Editing a nanobody against an ArsR family transcriptional regulator

The target was an ArsR family transcriptional regulator from Burkholderiales, or possibly one domain of it: MNEVDIVKALSALAQPVRLEMFRALTGAGRAGMTPGTMAQTLRVSPTALSFHLKELANSGLVTQERASRNIIYRSAPEEMNSILTFLSKHCCREIEEGAHADEDQAGMQ

The starting nanobody, numbered sequentially like the target, was: QVQLQESGGGLVQAGGSLRLSCAASGTTLSIIIMGWYRQAPGKEREFVAAIGDGGSTDYADSVKGRFTISRDNAKNTVYLQMNSLKPEDTAVYYCAVEAAYRGSYETYRYWGQGTQVTVSS

Predicted starting complex, target first:
């Protein structure tokens, strides 16, 4: 996963409604959610919801599946794990003493 | 309360171009969607184009390939570049935004006063 993809994903989550939508989709698991269910749960206009879903889908954080007359949206946990892995490897480094720091911290480049 | 000020309308010959602007001002609202609608005399207001805060766009079929919407989030301003204009594009163009109060998920739609675009044959 490259920096452009990471920035795109982070930008998609840097909006309160999109973050809450992602959390709701993650909580729904494999069942996912329809746009109608999300609109009612989050009290977001259908127009705003449509643009938020476009942003999340374009970022790769959310997938969609046509099921008969419905579109089912789900979070993509593997995409989120890739982002977390990138941040872990590139956003943290040991700064101070050579004490036994957490071995899963990564230095920033 | 959001105040919307459109500009850039006018008279242009068929095949010509115009660039519309709409600046949103007012409170500390979060502007989620900015867009354009139009209304020709005797017709209902119709959707033209919209752009979300993350850059995703949507266009009416009648303007795809000719119109380009963009926005400057720092200035809360949306632009509509209209190329290859036709007489049937003649209308009053209205800026519209969907915005949320800080701390709220609910959005409200606000409308501008409109700017006239006239395309002569």
């Amino acid at each position: 996963m490259n920096e452009v993809d990471i920035v795109k994903a982070l930008s998609a989550l840097a909006q309160p409604v999109r973050l809450e939508m992602f959390r709701a989709l993650t909580g729904a698991g494999r069942a996912g959610m329809t746009p109608g269910t999300m609109a009612q749960t989050l009290r977001v206009s259908p127009t705003a919801l449509s643009f938020h879903l476009k942003e999340l889908a374009n970022s790769g954080l959310v997938t969609q599946e046509r099921a008969s007359r419905n579109i089912i949206y789900r979070s993509a946990p593997e995409e989120m794990n890739s982002i977390l892995t990138f941040l872990s490897k590139h956003c943290c480094r040991e700064i101070e003493e050579g004490a036994h720091a957490d071995e899963d911290q990564a230095g920033m480049q | 309360q959001v105040q919307l000020q459109e500009s850039g309308g006018g008279l242009v010959q068929a095949g010509g171009s115009l660039r519309l602007s709409c600046a949103a001002s007012g409170t500390t609202l979060s502007i989620i969607i900015m867009g354009w609608y139009r209304q020709a005399p005797g017709k209902e207001r119709e959707f033209v184009a919209a752009i979300g805060d993350g850059g995703s766009t949507d266009y009416a079929d009648s303007v795809k390939g000719r119109f380009t919407i963009s926005r400057d989030n720092a200035k809360n301003t949306v632009y509509l570049q209209m190329n290859s204009l036709k007489p049937e594009d003649t209308a009053v163009y209205y800026c519209a935004v969907e915005a949320a109060y800080r701390g709220s998920y609910e959005t409200y739609r606000y409308w501008g006063q409109g700017t006239q675009v006239t395309v002569s044959s």

Every structure and outcome described here came from computational prediction, and none from laboratory measurement.

Step 1. The starting design served as the first reference and received two edits, Ile32Asp in CDR1 and Ser56Gly in CDR2. Ile32 had only grazed the target's Gln15 and His52, while Ser56 had packed against its Lys54 and hydrogen-bonded to its Glu55 and Asn58. Introduced into this binder, the pair improved predicted binding and became the reference. Asp32 hydrogen-bonded to Gln15 and His52, the binder's Leu29 and Ser30 settled against target Pro16, and Ser30 also bonded to Gln15. Gly56 kept little contact, and neighbouring backbone bonds to Lys54 and Glu55 disappeared. A firmer CDR1 may have outweighed the CDR2 losses, but this step could not separate the edits.

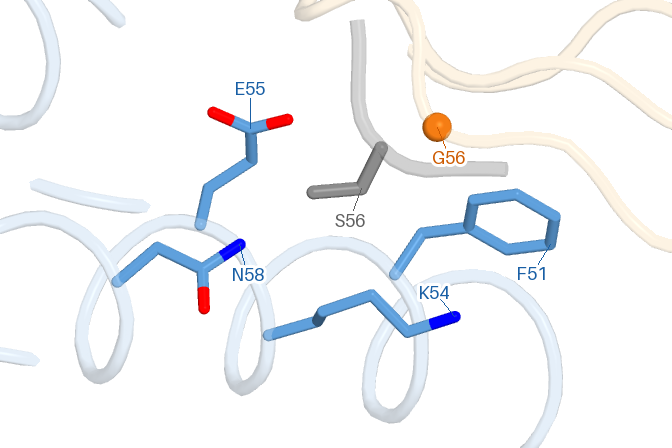
Ser56Gly is shown near target Phe51, Lys54, Glu55 and Asn58, with the old side chain gray, the new residue orange and target residues blue. Dashes in these pictures mark polar contacts in a single prediction; the text counts only contacts that most of the models share.

Step 2. Gly52Lys placed a long, positive side chain in CDR2, where the glycine had lightly touched target Phe51. For this edit, predicted binding went down sharply. No reliable bound arrangement emerged, so there were no contacts to interpret. Possibly there was too little room for a side chain so near Phe51.

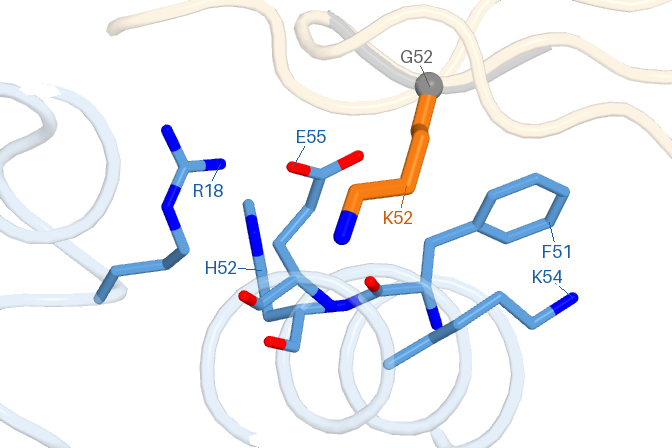
Gly52Lys is laid onto the reference pose, among target Arg18, Phe51, His52, Lys54 and Glu55.

Step 3. Gly52Glu gave the same glycine, beside target Phe51, a negative charge. Carrying it, the binder was expected to bind far worse than the reference. Again it could not be placed with confidence. Since opposite charges fared alike, crowding or the loss of glycine's backbone freedom seemed a likelier cause than charge.

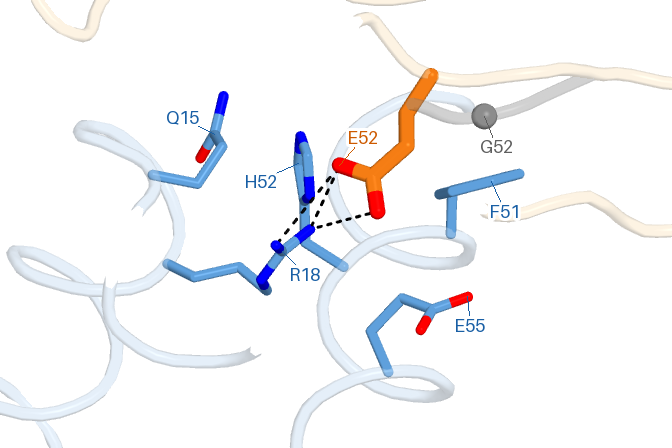
Gly52Glu is shown with target Gln15, Arg18, Phe51, His52 and Glu55.

Step 4. Ile33Val shortened a CDR1 side chain that had rested on Ala48 and Phe51 in a target helix. In this binder, the edit was an improvement for modelled binding, and it was carried forward. Val33 kept both partners and also packed against target Thr47, which now met the binder's Glu98 and accepted or donated a hydrogen bond with its Arg109. Removing one carbon probably let the helix sit closer while preserving a hydrophobic fit.

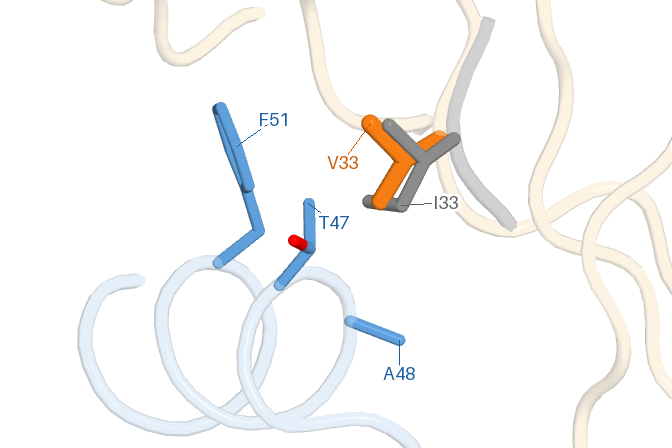
Ile33Val is shown against target Thr47, Ala48 and Phe51.

Step 5. Asp32Ile restored the original residue in place of the aspartate that had hydrogen-bonded to target Gln15 and His52. With this edit, computed binding fell steeply. Ile32 still packed on His52, but its side chain could form neither bond. The binder's Leu29 and Ser30 lost their hold on target Pro16 and Gln15, although its Tyr105 gained contact with target Val17. This reversal isolated the value of Asp32, which appeared to anchor the surrounding stretch of CDR1.

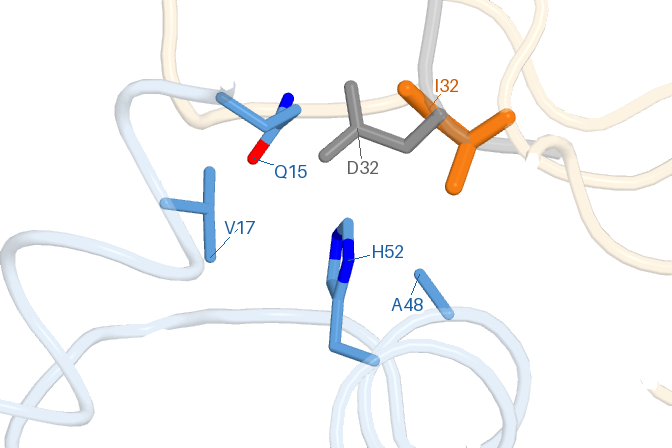
Asp32Ile is shown among target Gln15, Val17, Ala48 and His52.

Step 6. Arg109Ile replaced the CDR3 arginine that had hydrogen-bonded to target Thr47. The binder carrying it was predicted to bind much worse than the reference. Ile109 merely brushed target Ser45, and although the binder's Glu98 gained a bond to that residue's backbone, Val33 lost Thr47 and Leu29 and Ser30 lost Pro16. A short, nonpolar side chain could not replace arginine's reach or hydrogen bonding, and the loss seemed to loosen CDR1 as well.

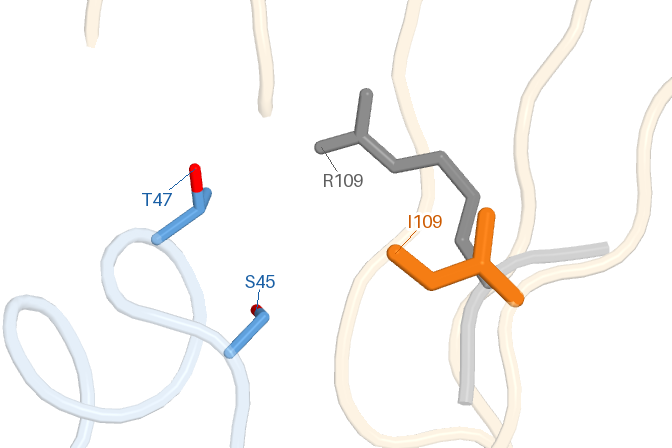
Arg109Ile is shown beside target Ser45 and Thr47.

Step 7. Gly56Phe put an aromatic ring in CDR2, where the glycine had made only faint contact with target Phe51 and Glu55. Introduced into this binder, it improved predicted binding, and the variant became the reference. Phe56 packed against Phe51, Lys54, Glu55 and Asn58 along one face of the target helix. Charged residues such as lysine and glutamate have nonpolar stems, and these, together with the Phe51 ring, probably offered a broad surface that glycine had left uncovered.

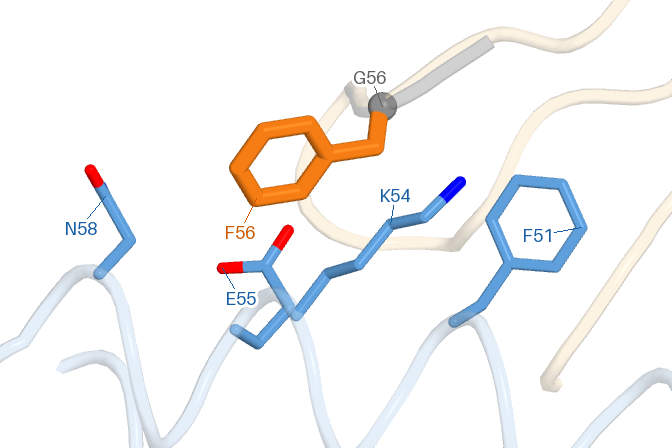
Gly56Phe is shown against target Phe51, Lys54, Glu55 and Asn58.

Step 8. Glu98Arg reversed the charge of a CDR3 residue that had hydrogen-bonded to target Ser45 and packed on Thr47. On this edit, modelled binding dropped heavily. The complex had no dependable structure, so any explanation was tentative. Ser45 lies just before the start of a helix, where exposed backbone amides tend to favor a negative partner, and a bulkier, positive arginine may have suited neither the space nor the charge.

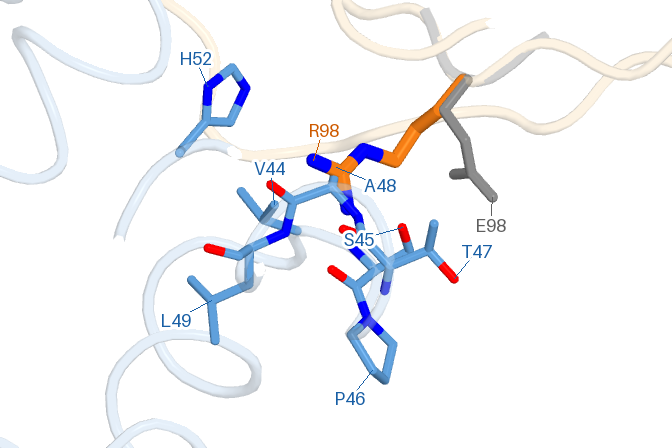
Glu98Arg is laid onto the reference pose, near target Val44, Ser45, Pro46, Thr47, Ala48, Leu49 and His52.

Step 9. Asp32Ser put a smaller, neutral polar residue in place of the aspartate bonded to target Gln15 and His52. Carrying it, the binder was expected to bind far more weakly than the reference. Ser32 packed on His52 but made neither hydrogen bond. The binder's Leu29 left target Pro16, while the backbone of its Gly54 gained a bond to target Glu55. Polarity alone was apparently insufficient, and the site seemed to need the reach and paired oxygens of a carboxylate.

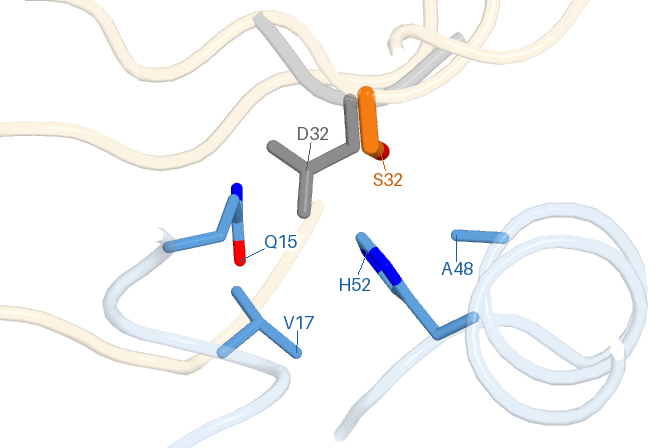
Asp32Ser is shown with target Gln15, Val17, Ala48 and His52.

Step 10. Thr107Lys altered a CDR3 residue lying along a target loop, where it had paired backbone to backbone with Arg43, packed on Val44 and hydrogen-bonded to the Ser45 backbone. In this binder, the edit was a large setback for computed binding. Lys107 only skimmed that loop, and the binder's Arg109 lost its bond to target Thr47, although the bond from binder Gly54 to target Glu55 appeared again. Threonine's compact, branched shape and hydroxyl probably held the two backbones together, whereas lysine was flexible and brought positive charge close to Arg43.

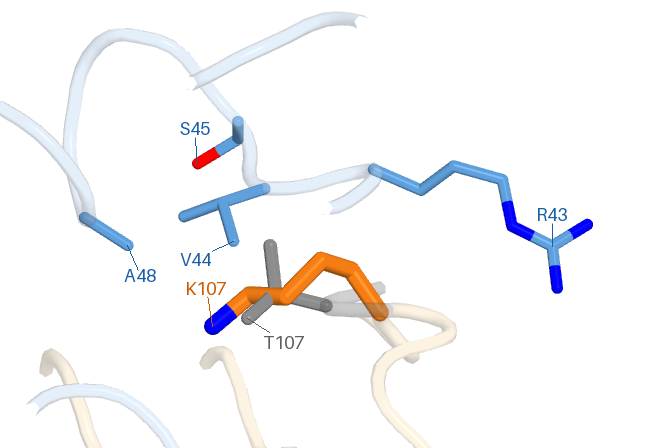
Thr107Lys is shown beside target Arg43, Val44, Ser45 and Ala48.

Step 11. Phe56Glu exchanged an acid for the ring that had covered target Phe51, Lys54, Glu55 and Asn58. With this edit, predicted binding went down. Glu56 kept only the packing on Phe51 and formed no salt bridge with Lys54. As with glycine, less of the helix was covered, which suggested that this position rewarded broad packing more than a potential charge pair.

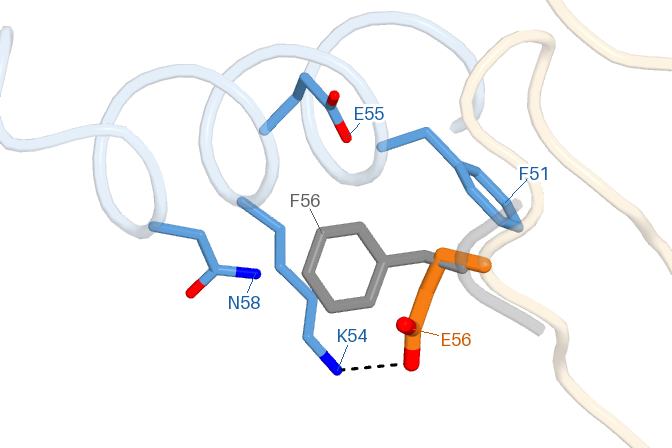
Phe56Glu is shown against target Phe51, Lys54, Glu55 and Asn58.

Step 12. Asp32His in CDR1 and Glu106Asp in CDR3 were made together. Asp32 had bonded to target Gln15 and His52, and Glu106 had packed against target Arg43 and formed a salt bridge with it. Carrying both, the binder was modelled as binding far worse than the reference. Neither new residue held a stable contact, and the binder's Leu29 and Ser30 came away from target Pro16 and Gln15. Histidine lacked the carboxylate, and Asp106 may have been too short to reach Arg43, but the loss could not be divided between them.

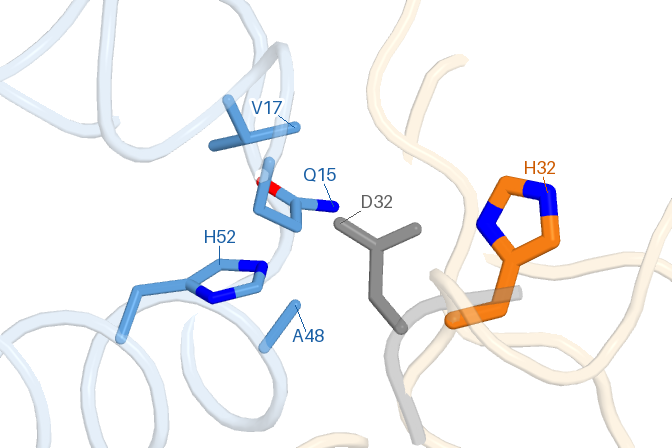
Asp32His is shown with target Gln15, Val17, Ala48 and His52.

Step 13. Ser30Glu lengthened a CDR1 residue that had hydrogen-bonded to target Gln15 and packed on Pro16. Introduced into this binder, it was a setback for predicted binding. Glu30 hardly met either partner, and the binder's Leu29 also lost Pro16. A small hydroxyl side chain probably allowed a close approach that the longer, charged glutamate did not.

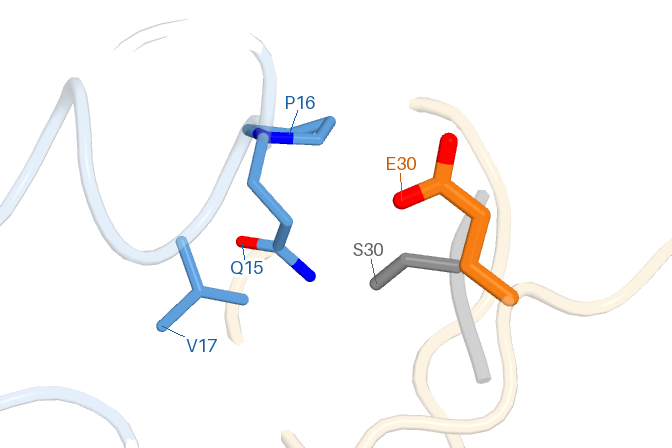
Ser30Glu is shown near target Gln15, Pro16 and Val17.

Step 14. Asp32Tyr substituted a large aromatic residue for the aspartate bonded to target Gln15 and His52. For this edit, computed binding declined sharply. The binder shifted on the target, leaving Tyr32 with only a glancing contact to Gln15. The binder's Ile31 took over from Leu29 and Ser30 at target Gln15 and Pro16, but apparently did not compensate. Bulk may have caused the shift, yet what all the replacements of Asp32 shared was the loss of its hydrogen bonds.

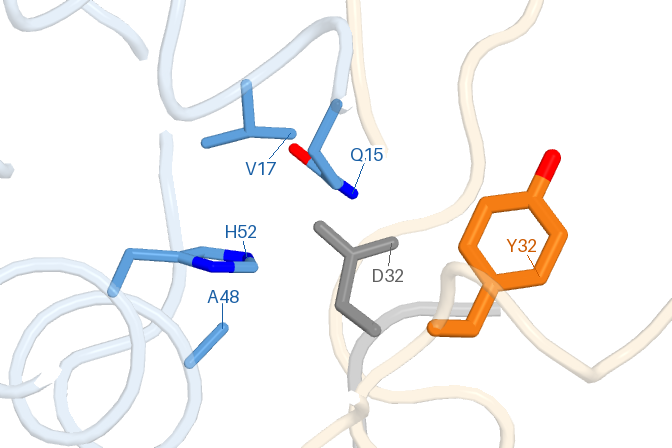
Asp32Tyr is shown among target Gln15, Val17, Ala48 and His52.

Step 15. Gly54Asn added an amide side chain in CDR2, where the glycine had just brushed target Glu55. Carrying it, the binder was expected to bind much worse than the reference. Asn54 nevertheless hydrogen-bonded to target Ser11 and Glu55, the binder's Asp58 formed a salt bridge with target Lys54, and CDR3 gained packing on target Thr47 and Ala48. Meanwhile, the binder's Leu29 and Ser30 lost Pro16 and Gln15. The contacts did not fully explain so large a decline, though the new ones may have come at the expense of CDR1's fit.

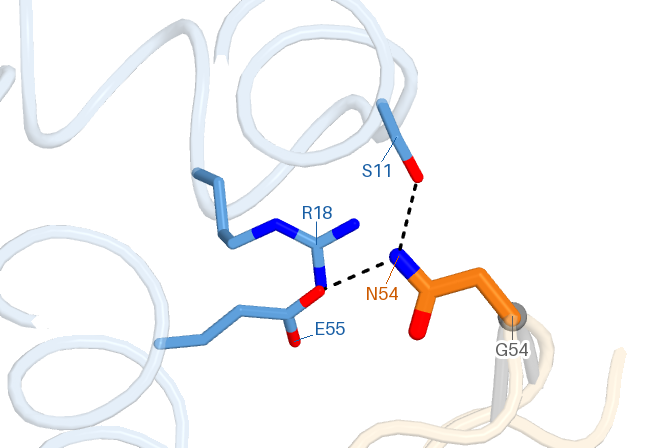
Gly54Asn is shown with the reference binder laid onto the new pose, near target Ser11, Arg18 and Glu55.

Step 16. Gly52Leu put a hydrophobic side chain at the CDR2 position that had lightly touched target Phe51. In this binder, it was a major setback for modelled binding. No trustworthy placement on the target was found. Positive, negative and nonpolar replacements had now fared alike, pointing to a need for glycine's small size or flexibility.

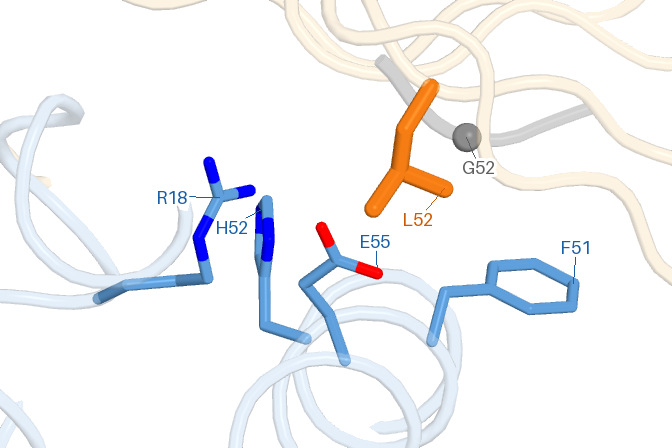
Gly52Leu is shown with target Arg18, Phe51, His52 and Glu55.

The best design was the one from step 7, which differed from the start by Ile32Asp, Ile33Val and Ser56Phe. It had a confidently modelled interface and was predicted to bind far better than the starting nanobody.

Its sequence was: QVQLQESGGGLVQAGGSLRLSCAASGTTLSIDVMGWYRQAPGKEREFVAAIGDGGFTDYADSVKGRFTISRDNAKNTVYLQMNSLKPEDTAVYYCAVEAAYRGSYETYRYWGQGTQVTVSS

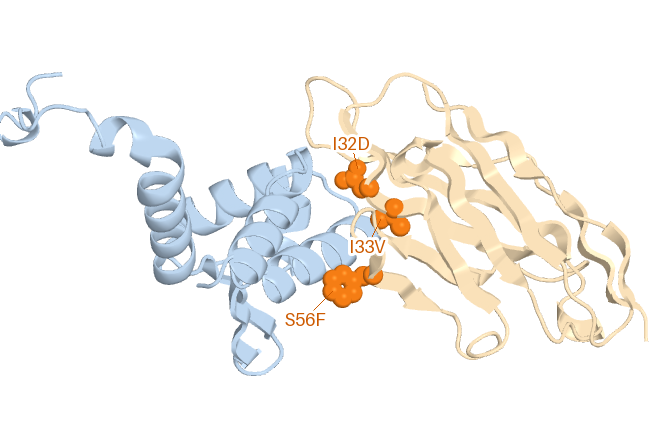
The whole final complex is shown with the target pale blue, the binder pale orange and the side chains that differ from the start as orange spheres.

For this target, the predictions favored a CDR1 anchored by a carboxylate at position 32, bonded to target Gln15 and His52, with Leu29 and a small polar Ser30 against target Pro16. Around target Phe51, they favored a compact valine at binder position 33 and an aromatic ring at 56. In CDR3, they favored Glu98 and Arg109 bonding to target Ser45 and Thr47, and Thr107 lying along the target's Arg43 loop. The model also showed salt bridges from binder Asp53 to target Arg18 and from binder Glu106 to target Arg43, and packing by binder Ala50 and Tyr105, though none of these was tested alone.

The predictions disfavored replacing the binder's Asp32, adding side chains at its Gly52 or Gly54, and placing positive charge at 98 or 107, glutamate at 30 or 56, or a short nonpolar residue at 109. New hydrogen bonds elsewhere did not make up for loosening CDR1 from the target's Gln15 and Pro16.